Engineer: The surface our minibinder covers is a largely hydrophobic sheet, bordered by a helix and charged loops, on a DUF3617 family protein from Phenylobacterium sp.

The target is: MLKRAAPVAAVVLAAAASASAAPMVRHAGEWETRIDNGQPILTCYTADAPFDENYVMQKMSKIPGGNCKVSDFVSTGPVLSYTVSCLVGGSQMTSSGAITVTGPDAMTGKIHSHGGVLKMGNNKPMAIPDTDMTEVFRRLGPCKPGDRKGD

The starting binder is: SITLEALTLDDDDIITATFVDDDGNEKTLTVDLDDIEDGETKTVVFEPDDESVYVFKITNDGDKAVVVVFELEGADMFAIKFVYVPLSSPSPVL

Predicted structure:
């Protein structure tokens, strides 16, 4: 009867991953935004921004004519989602958005705008289609002259 | 600041978006509807100043266009939807 060799202890390092979500932060620098695989938009941010509800609300407060409300704000892991509802020409228009942080220099966004019927003044009512928009964001490095002002 | 003041489609199938700033200066975007296949939608991004981003989603519907306009604050997350159906006359901006 052959003597069984002592088992070599396989050291399985189970890294105890912390369950806490890292804060969602957009880092300062030059960011490239592409909308629906379109032309790049180059924006300079001079400071890091936390991607939290206060940031979203402050961005919304800057929109001209702003009869908009943000609701359903959720930040879960790498995903931030929200609903925006605006009063446009007497009609309530609603969009849902989600931003996914894919790395320290990379994010994606998806926006779905709900359609409906819009009447403006004496114009015939218009059927407005549902609309989707995709955003891809990449941090390129330090800001350059000619970049848009982001903050 | 700058705002979208007019959106028109002319007899040559050219869509013109006219933006006006606080000083009355105009900025324009033109899009040739013939560059968009029938039934297709094109996304056009326009930056009328260094703080504003507008996204135009233009659907060619044969002899007319359905145009949906988004204004993005800082280009990083949000849209307000404006919708126009130009028929060779200026469309009201909301």
């Amino acid at each position: 009867m052959l003597k069984r060799a002592a088992p070599v202890a396989a050291v399985v390092l189970a890294a105890a991953a912390s369950a806490s979500a890292a804060p969602m932060v957009r880092h300062a620098g030059e960011w490239e935004t592409r909308i629906d695989n379109g032309q790049p938009i180059l924006t300079c941010y001079t400071a890091d921004a936390p991607f939290d509800e206060n940031y979203v609300m402050q961005k919304m407060s800057k929109i001209p004519g702003g009869n908009c409300k943000v609701s359903d704000f959720v930040s879960t892991g790498p995903v931030l989602s929200y609903t925006v509802s605006c009063l446009v020409g007497g009609s309530q228009m609603t969009s849902s958005g989600a931003i996914t942080v894919t790395g320290p220099d990379a994010m994606t966004g998806k926006i779905h705008s709900h359609g409906g019927v819009l009447k403006m003044g004496n114009n015939k009512p218009m059927a407005i289609p549902d609309t989707d928009m995709t955003e891809v964001f990449r941090r390129l490095g330090p800001c350059k002259p000619g970049d848009r002002k982001g903050d | 600041s700058i705002t979208l003041e007019a959106l028109t489609l002319d007899d040559d199938d050219i869509i013109t978006a006219t933006f006006v700033d606080d000083d009355g200066n105009e900025k324009t975007l033109t899009v040739d509807l013939d560059d968009i296949e029938d039934g297709e939608t094109k996304t056009v991004v326009f930056e009328p100043d260094d703080e504003s981003v507008y996204v135009f989603k233009i659907t060619n519907d044969g002899d007319k266009a359905v145009v949906v306009v988004f204004e993005l604050e800082g280009a990083d997350m949000f849209a307000i939807k404006f919708v126009y159906v130009p028929l060779s006359s200026p469309s009201p901006v909301l």

How do they meet?

Analyst: The binder's Val45, Val55 and Phe70 lie against the sheet, while its acidic loop around Glu51 meets the target's Arg148 and Lys149. All the structures and binding outcomes here are computed, not measured. Each mutant is compared with the parent, the best design so far.

Engineer: Is complex formation favoured or disfavoured by A75E?

Analyst: Favoured, in the prediction. The binder's loop residue Ala75 only grazes the target. In a shifted pose, glutamate forms salt bridges with the target's Arg26 and Lys59, hydrogen-bonds to its Tyr55 and lies against its Phe51 and Phe137. The site seems to suit a carbon stem with an acidic tip. This mutant becomes the parent.

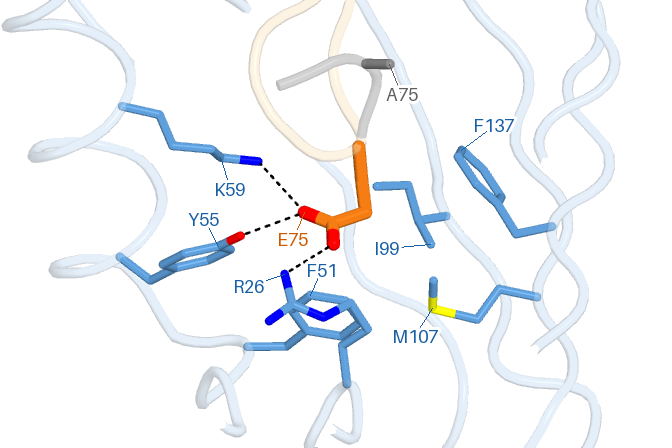
A75E near the target's Arg26, Tyr55 and Lys59, with the old side chain gray, the new one orange and target residues blue. Here and below, any dashes link polar atoms that lie close in one sampled model; some don't hold up in repeat predictions, and the text doesn't count them.

Engineer: What's E51D likely to do to binding?

Analyst: Likely diminish it. The binder's Glu51 has a salt bridge to the target's Lys149 and a backbone hydrogen bond to its Arg148. Aspartate only brushes Arg148, and the binder moves. In this parent, keeping the charge apparently cannot compensate for the shorter reach.

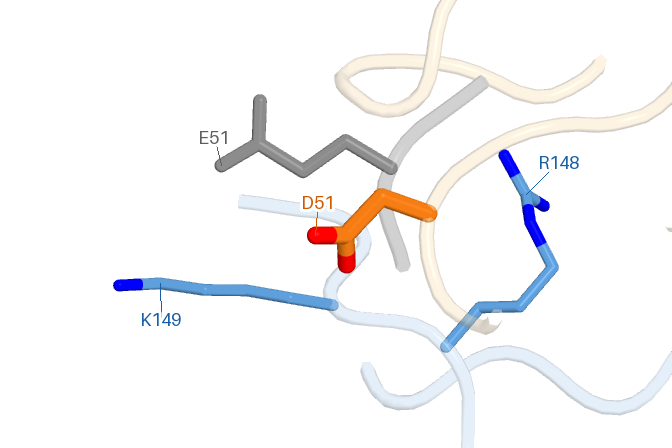
E51D beside the target's Arg148 and Lys149.

Engineer: Is the effect of I80E on affinity positive, negative, or null?

Analyst: Negative, as modelled. Ile80, on a binder strand, lightly touches the target's Val88 and Met93. Glutamate finds no lasting partner, and the binder shifts, losing its links to the target's Lys149. A charge may fit poorly beside those hydrophobic residues.

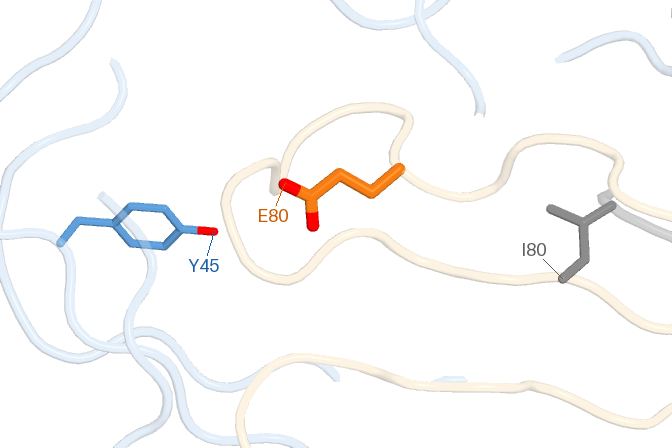
I80E with the target's Tyr45, the old binder overlaid on the new pose.

Engineer: If you tried K64F, what outcome would you anticipate?

Analyst: A large decline in predicted binding. The binder's loop residue Lys64 has no stable target contact, whereas phenylalanine rests on the target's Met126. But the pose changes, separating the binder's Lys57 and Glu73 from the target's Met133 and Lys59. The new contact may come at the expense of the wider fit.

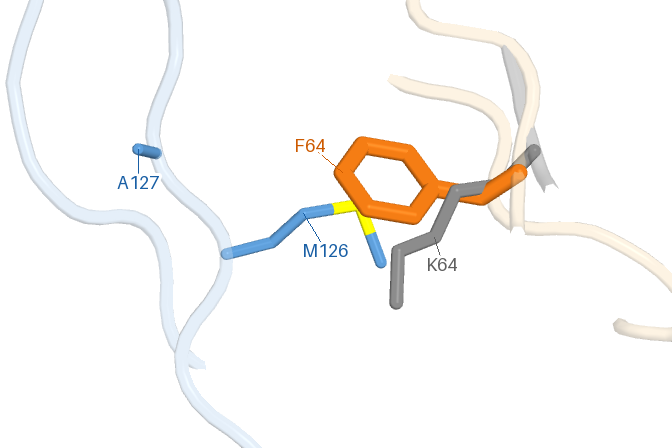
K64F near the target's Met126 and Ala127, the old binder overlaid on the new pose.

Engineer: Suppose E73D were present. Would this become a poorer binder?

Analyst: Yes, a poorer one by prediction. The binder's Glu73 leans on Lys59 and Lys62 in the target's helix. Aspartate scarcely reaches Lys59, and the binder resettles without its links to the target's Lys149. Glutamate's extra carbon probably helps it lie along the lysines.

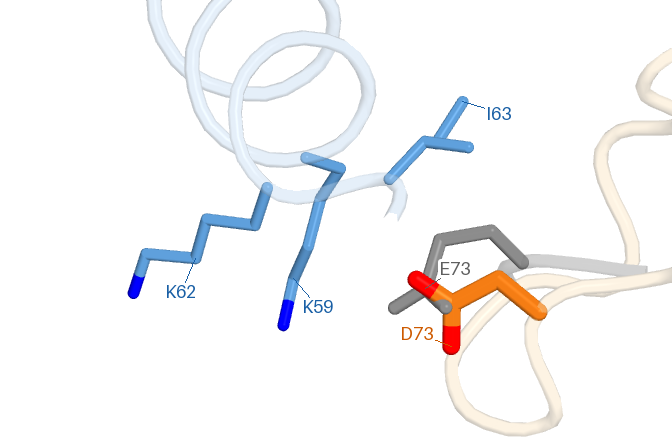
E73D beside the target's Lys59, Lys62 and Ile63.

Engineer: What's the verdict on T59V?

Analyst: Unfavourable, with weaker predicted binding. At this binder strand position, threonine and the similarly shaped valine both just skim the target's Pro129. The pose shifts and the binder's Val66 leaves that proline, but the local contacts don't explain why.

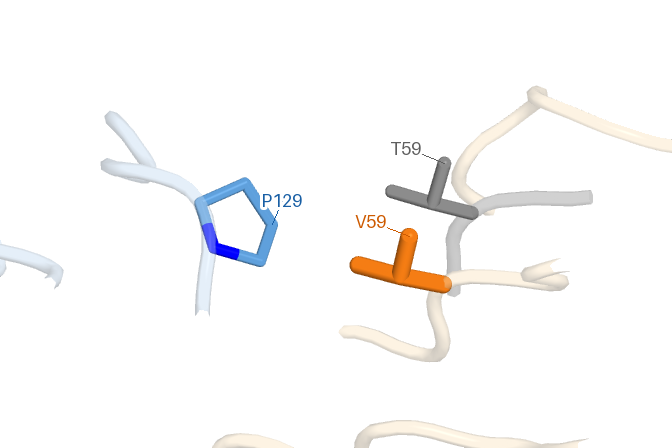
T59V beside the target's Pro129.

Engineer: Is complex formation favoured or disfavoured by Y84M?

Analyst: Disfavoured, according to the model. Tyr84, on a binder strand, rests against the target's Met126. Methionine meets the target's Ile128 instead, and the repositioned binder loses its salt bridge to Lys149. Exchanging partners may unsettle this edge of the interface.

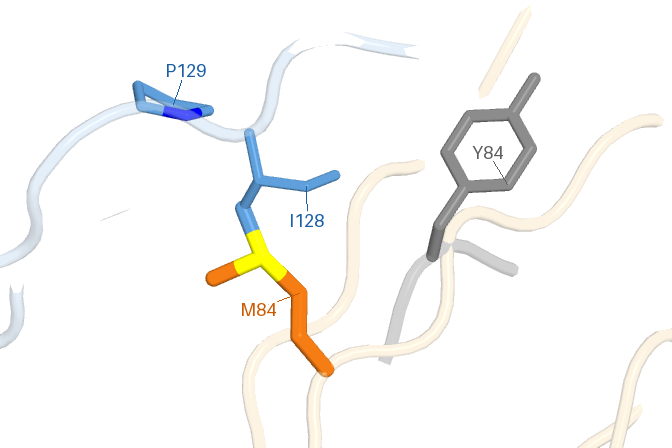
Y84M near the target's Ile128 and Pro129, the old binder overlaid on the new pose.

Engineer: What's F82L likely to do to binding?

Analyst: Likely diminish it. Phe82, on the same binder strand, spans the target's Met93, Leu118 and Ile128. Leucine keeps only Met93, and the pose moves. This hydrophobic patch seems to need the breadth of the ring.

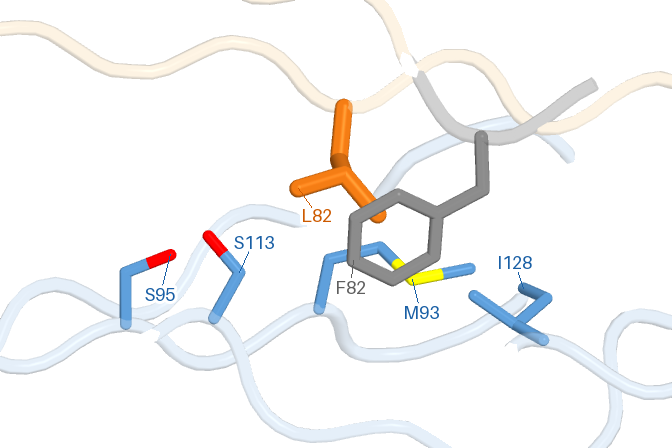
F82L near the target's Met93 and Ile128, the old binder overlaid on the new pose.

Engineer: Is the effect of F78M on affinity positive, negative, or null?

Analyst: Essentially null in the prediction. The binder's Phe78 sits between the target's helix and sheet, against Met60, Ile63 and Val84. Methionine keeps the first two and trades Val84 for Cys86, Met93 and Thr94. A flexible hydrophobic chain appears to serve about as well, and the parent stays.

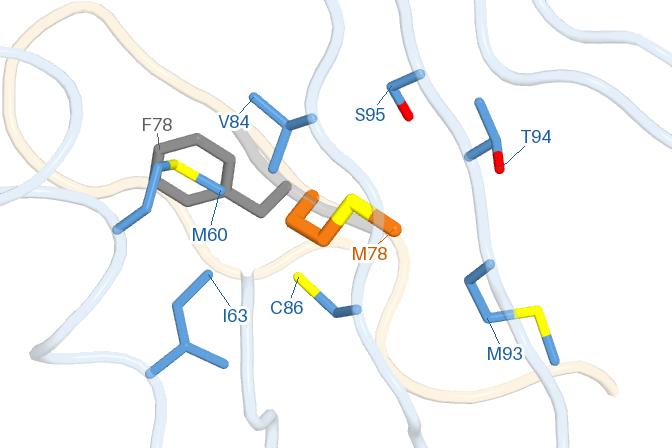
F78M among the target's Met60, Ile63, Val84, Cys86 and Met93.

Engineer: If you tried E51S, what would you anticipate?

Analyst: A decline in modelled binding. Serine preserves the binder's backbone hydrogen bond to the target's Arg148 but loses the contact and salt bridge with Lys149. As with aspartate, this parent seems to miss glutamate's reach.

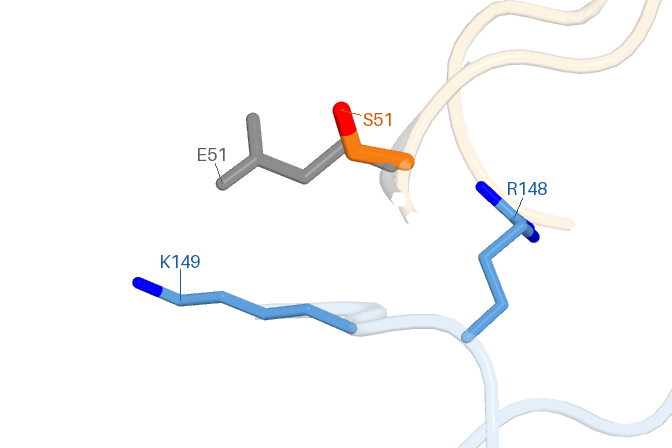
E51S beside the target's Arg148 and Lys149.

Engineer: Suppose A79G were present. Would this become a poorer binder?

Analyst: Yes, it is predicted to be poorer. The binder's Ala79 grazes the target's Met93, while glycine grazes its Met60 in an altered pose. Such faint contacts explain little, though glycine could loosen the binder's strand.

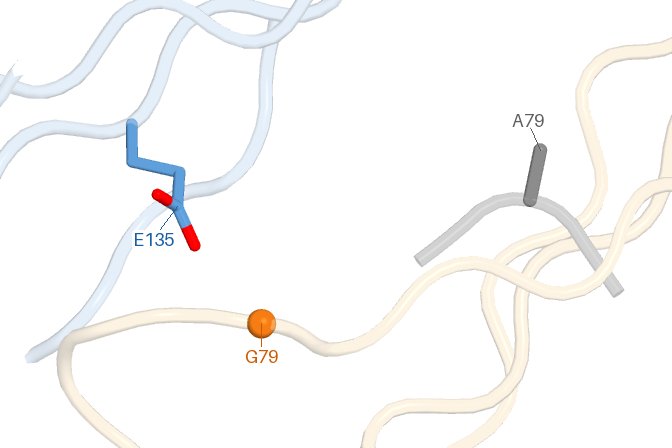
A79G with the target's Glu135, the old binder overlaid on the new pose.

Engineer: What's the verdict on L72K?

Analyst: Favourable: predicted binding improves. In the parent, the binder's strand residue Leu72 makes only glancing contact with the target's Glu135 and Arg148. Lysine forms a salt bridge with Glu135, plausibly supplying a partner for a charge on the otherwise oily sheet. The binder's Glu47 also regains a salt bridge to Arg148. This mutant, carrying A75E and L72K, becomes the parent.

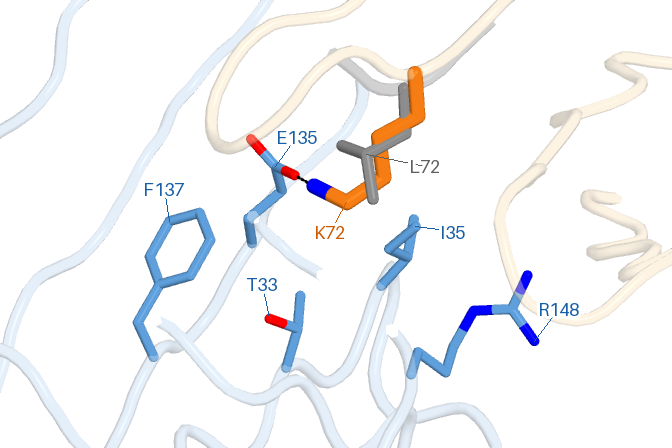
L72K near the target's Ile35, Glu135 and Arg148.

Engineer: Is complex formation favoured or disfavoured by E75S?

Analyst: Strongly disfavoured, as computed. The binder's Glu75 bridges the target's Arg26 and Lys59 and hydrogen-bonds to its Tyr55. Serine gives these up for hydrogen bonds to the target's Tyr45, and the binder shifts. A short, neutral side chain seems unable to replace that charged anchor.

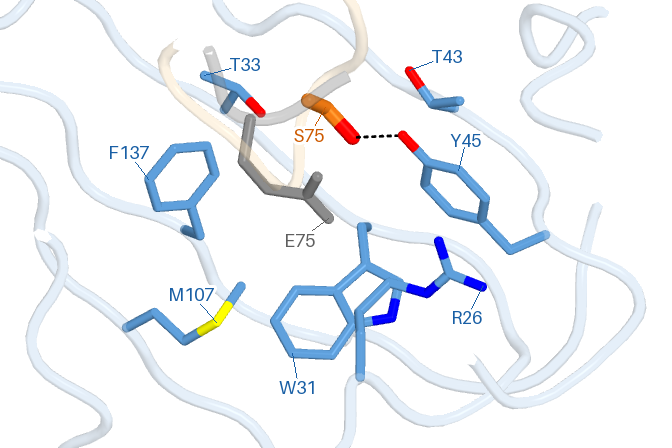
E75S near the target's Arg26, Tyr45 and Phe137.

Engineer: What's I80L likely to do to binding?

Analyst: Likely diminish it. The binder's Ile80 brushes the target's Ile63 and Val88, and leucine adds only a light touch on Met93. The pose changes, with contacts lost at the target's Ile41, Pro129 and Thr131. Since glutamate also falls short, isoleucine's branching may help hold the strand, but the local contacts don't settle it.

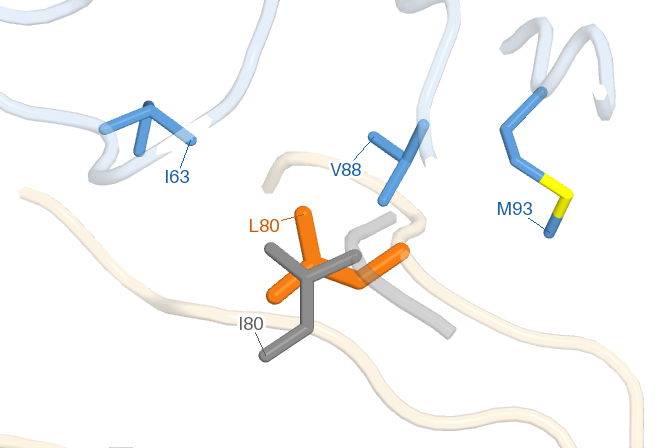
I80L near the target's Ile63, Val88 and Met93.

Engineer: Is the effect of E75H on affinity positive, negative, or null?

Analyst: Strongly negative in the model. In a shifted pose, histidine nestles against the target's Trp31, Thr33, Thr43 and Phe137 and hydrogen-bonds to its Tyr45, but glutamate's salt bridges are gone. Alanine, serine and histidine all trail glutamate here, suggesting that negative charge matters more than filling space.

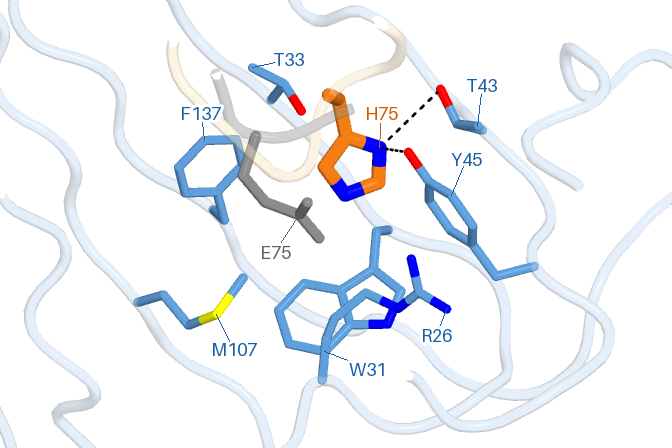
E75H near the target's Arg26, Trp31, Tyr45 and Phe137.

Engineer: If you tried Y84D, what would you anticipate?

Analyst: Essentially no change in predicted binding, so the parent stays. Aspartate keeps the contact that the binder's Tyr84 makes with the target's Met126, which methionine loses in the earlier parent. Keeping that contact may matter more than having a ring.

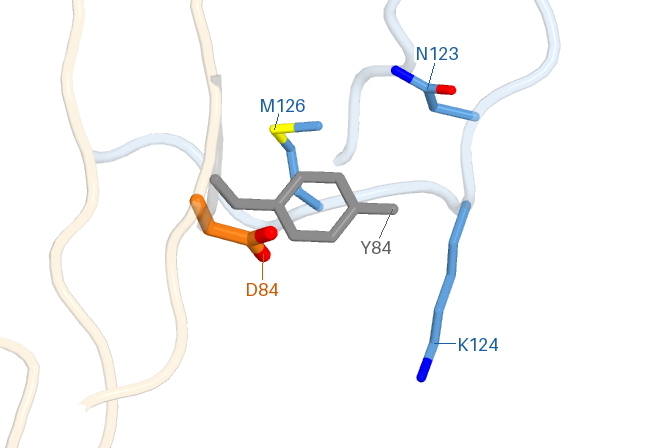
Y84D near the target's Asn123, Lys124 and Met126.

Engineer: Suppose E51D were present in this parent. Would it become a poorer binder?

Analyst: No, it is predicted to be about as good as before. Here the binder's Glu51 touches the target's Lys149 without a salt bridge, while aspartate just grazes Arg148. With the binder's Glu47 and Asp49 now engaging Arg148, there is probably less to lose at position 51. The parent stays.

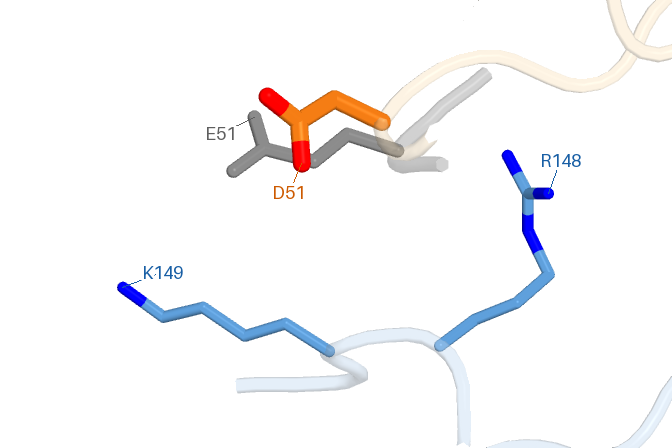
E51D in the later parent, beside the target's Arg148 and Lys149.

Engineer: Which design comes out best overall?

Analyst: The one carrying A75E and L72K. It is predicted to bind far better than the start, with a confidently modelled interface.

Its sequence is: SITLEALTLDDDDIITATFVDDDGNEKTLTVDLDDIEDGETKTVVFEPDDESVYVFKITNDGDKAVVVVFEKEGEDMFAIKFVYVPLSSPSPVL

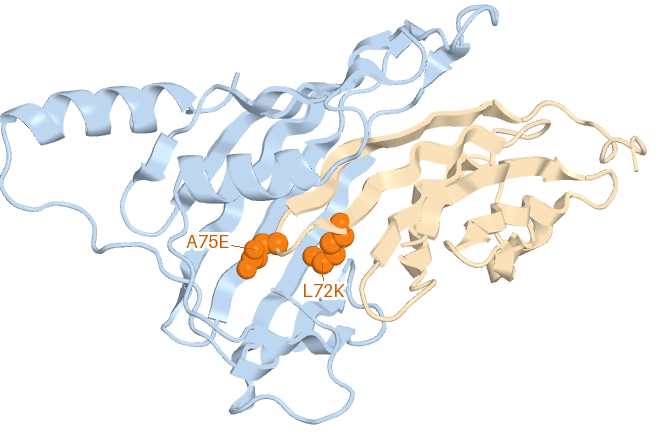
The final complex, with the target pale blue, the binder pale orange and the side chains that differ from the start as orange spheres.

Engineer: So what does this target want from a binder?

Analyst: The predictions favour well-placed charges around a hydrophobic centre. Binder position 75 wants glutamate for the target's Arg26, Lys59 and Tyr55, and position 72 wants lysine for its Glu135. Glutamate at 73 lies along the target's helix, while the binder's acidic loop meets Arg148 and Lys149. The binder's Lys57 also pairs with the target's Asp36, though no mutant tests it.

For the hydrophobic patches, the predictions favour phenylalanine at binder position 82 and either phenylalanine or methionine at 78, with Thr59, Ala79 and Ile80 left alone. Position 84 accepts tyrosine or aspartate, and the need for glutamate at 51 depends on the parent. They argue against methionine at 84, shorter side chains at 73 or 82, and above all phenylalanine at 64 or losing the acid at 75.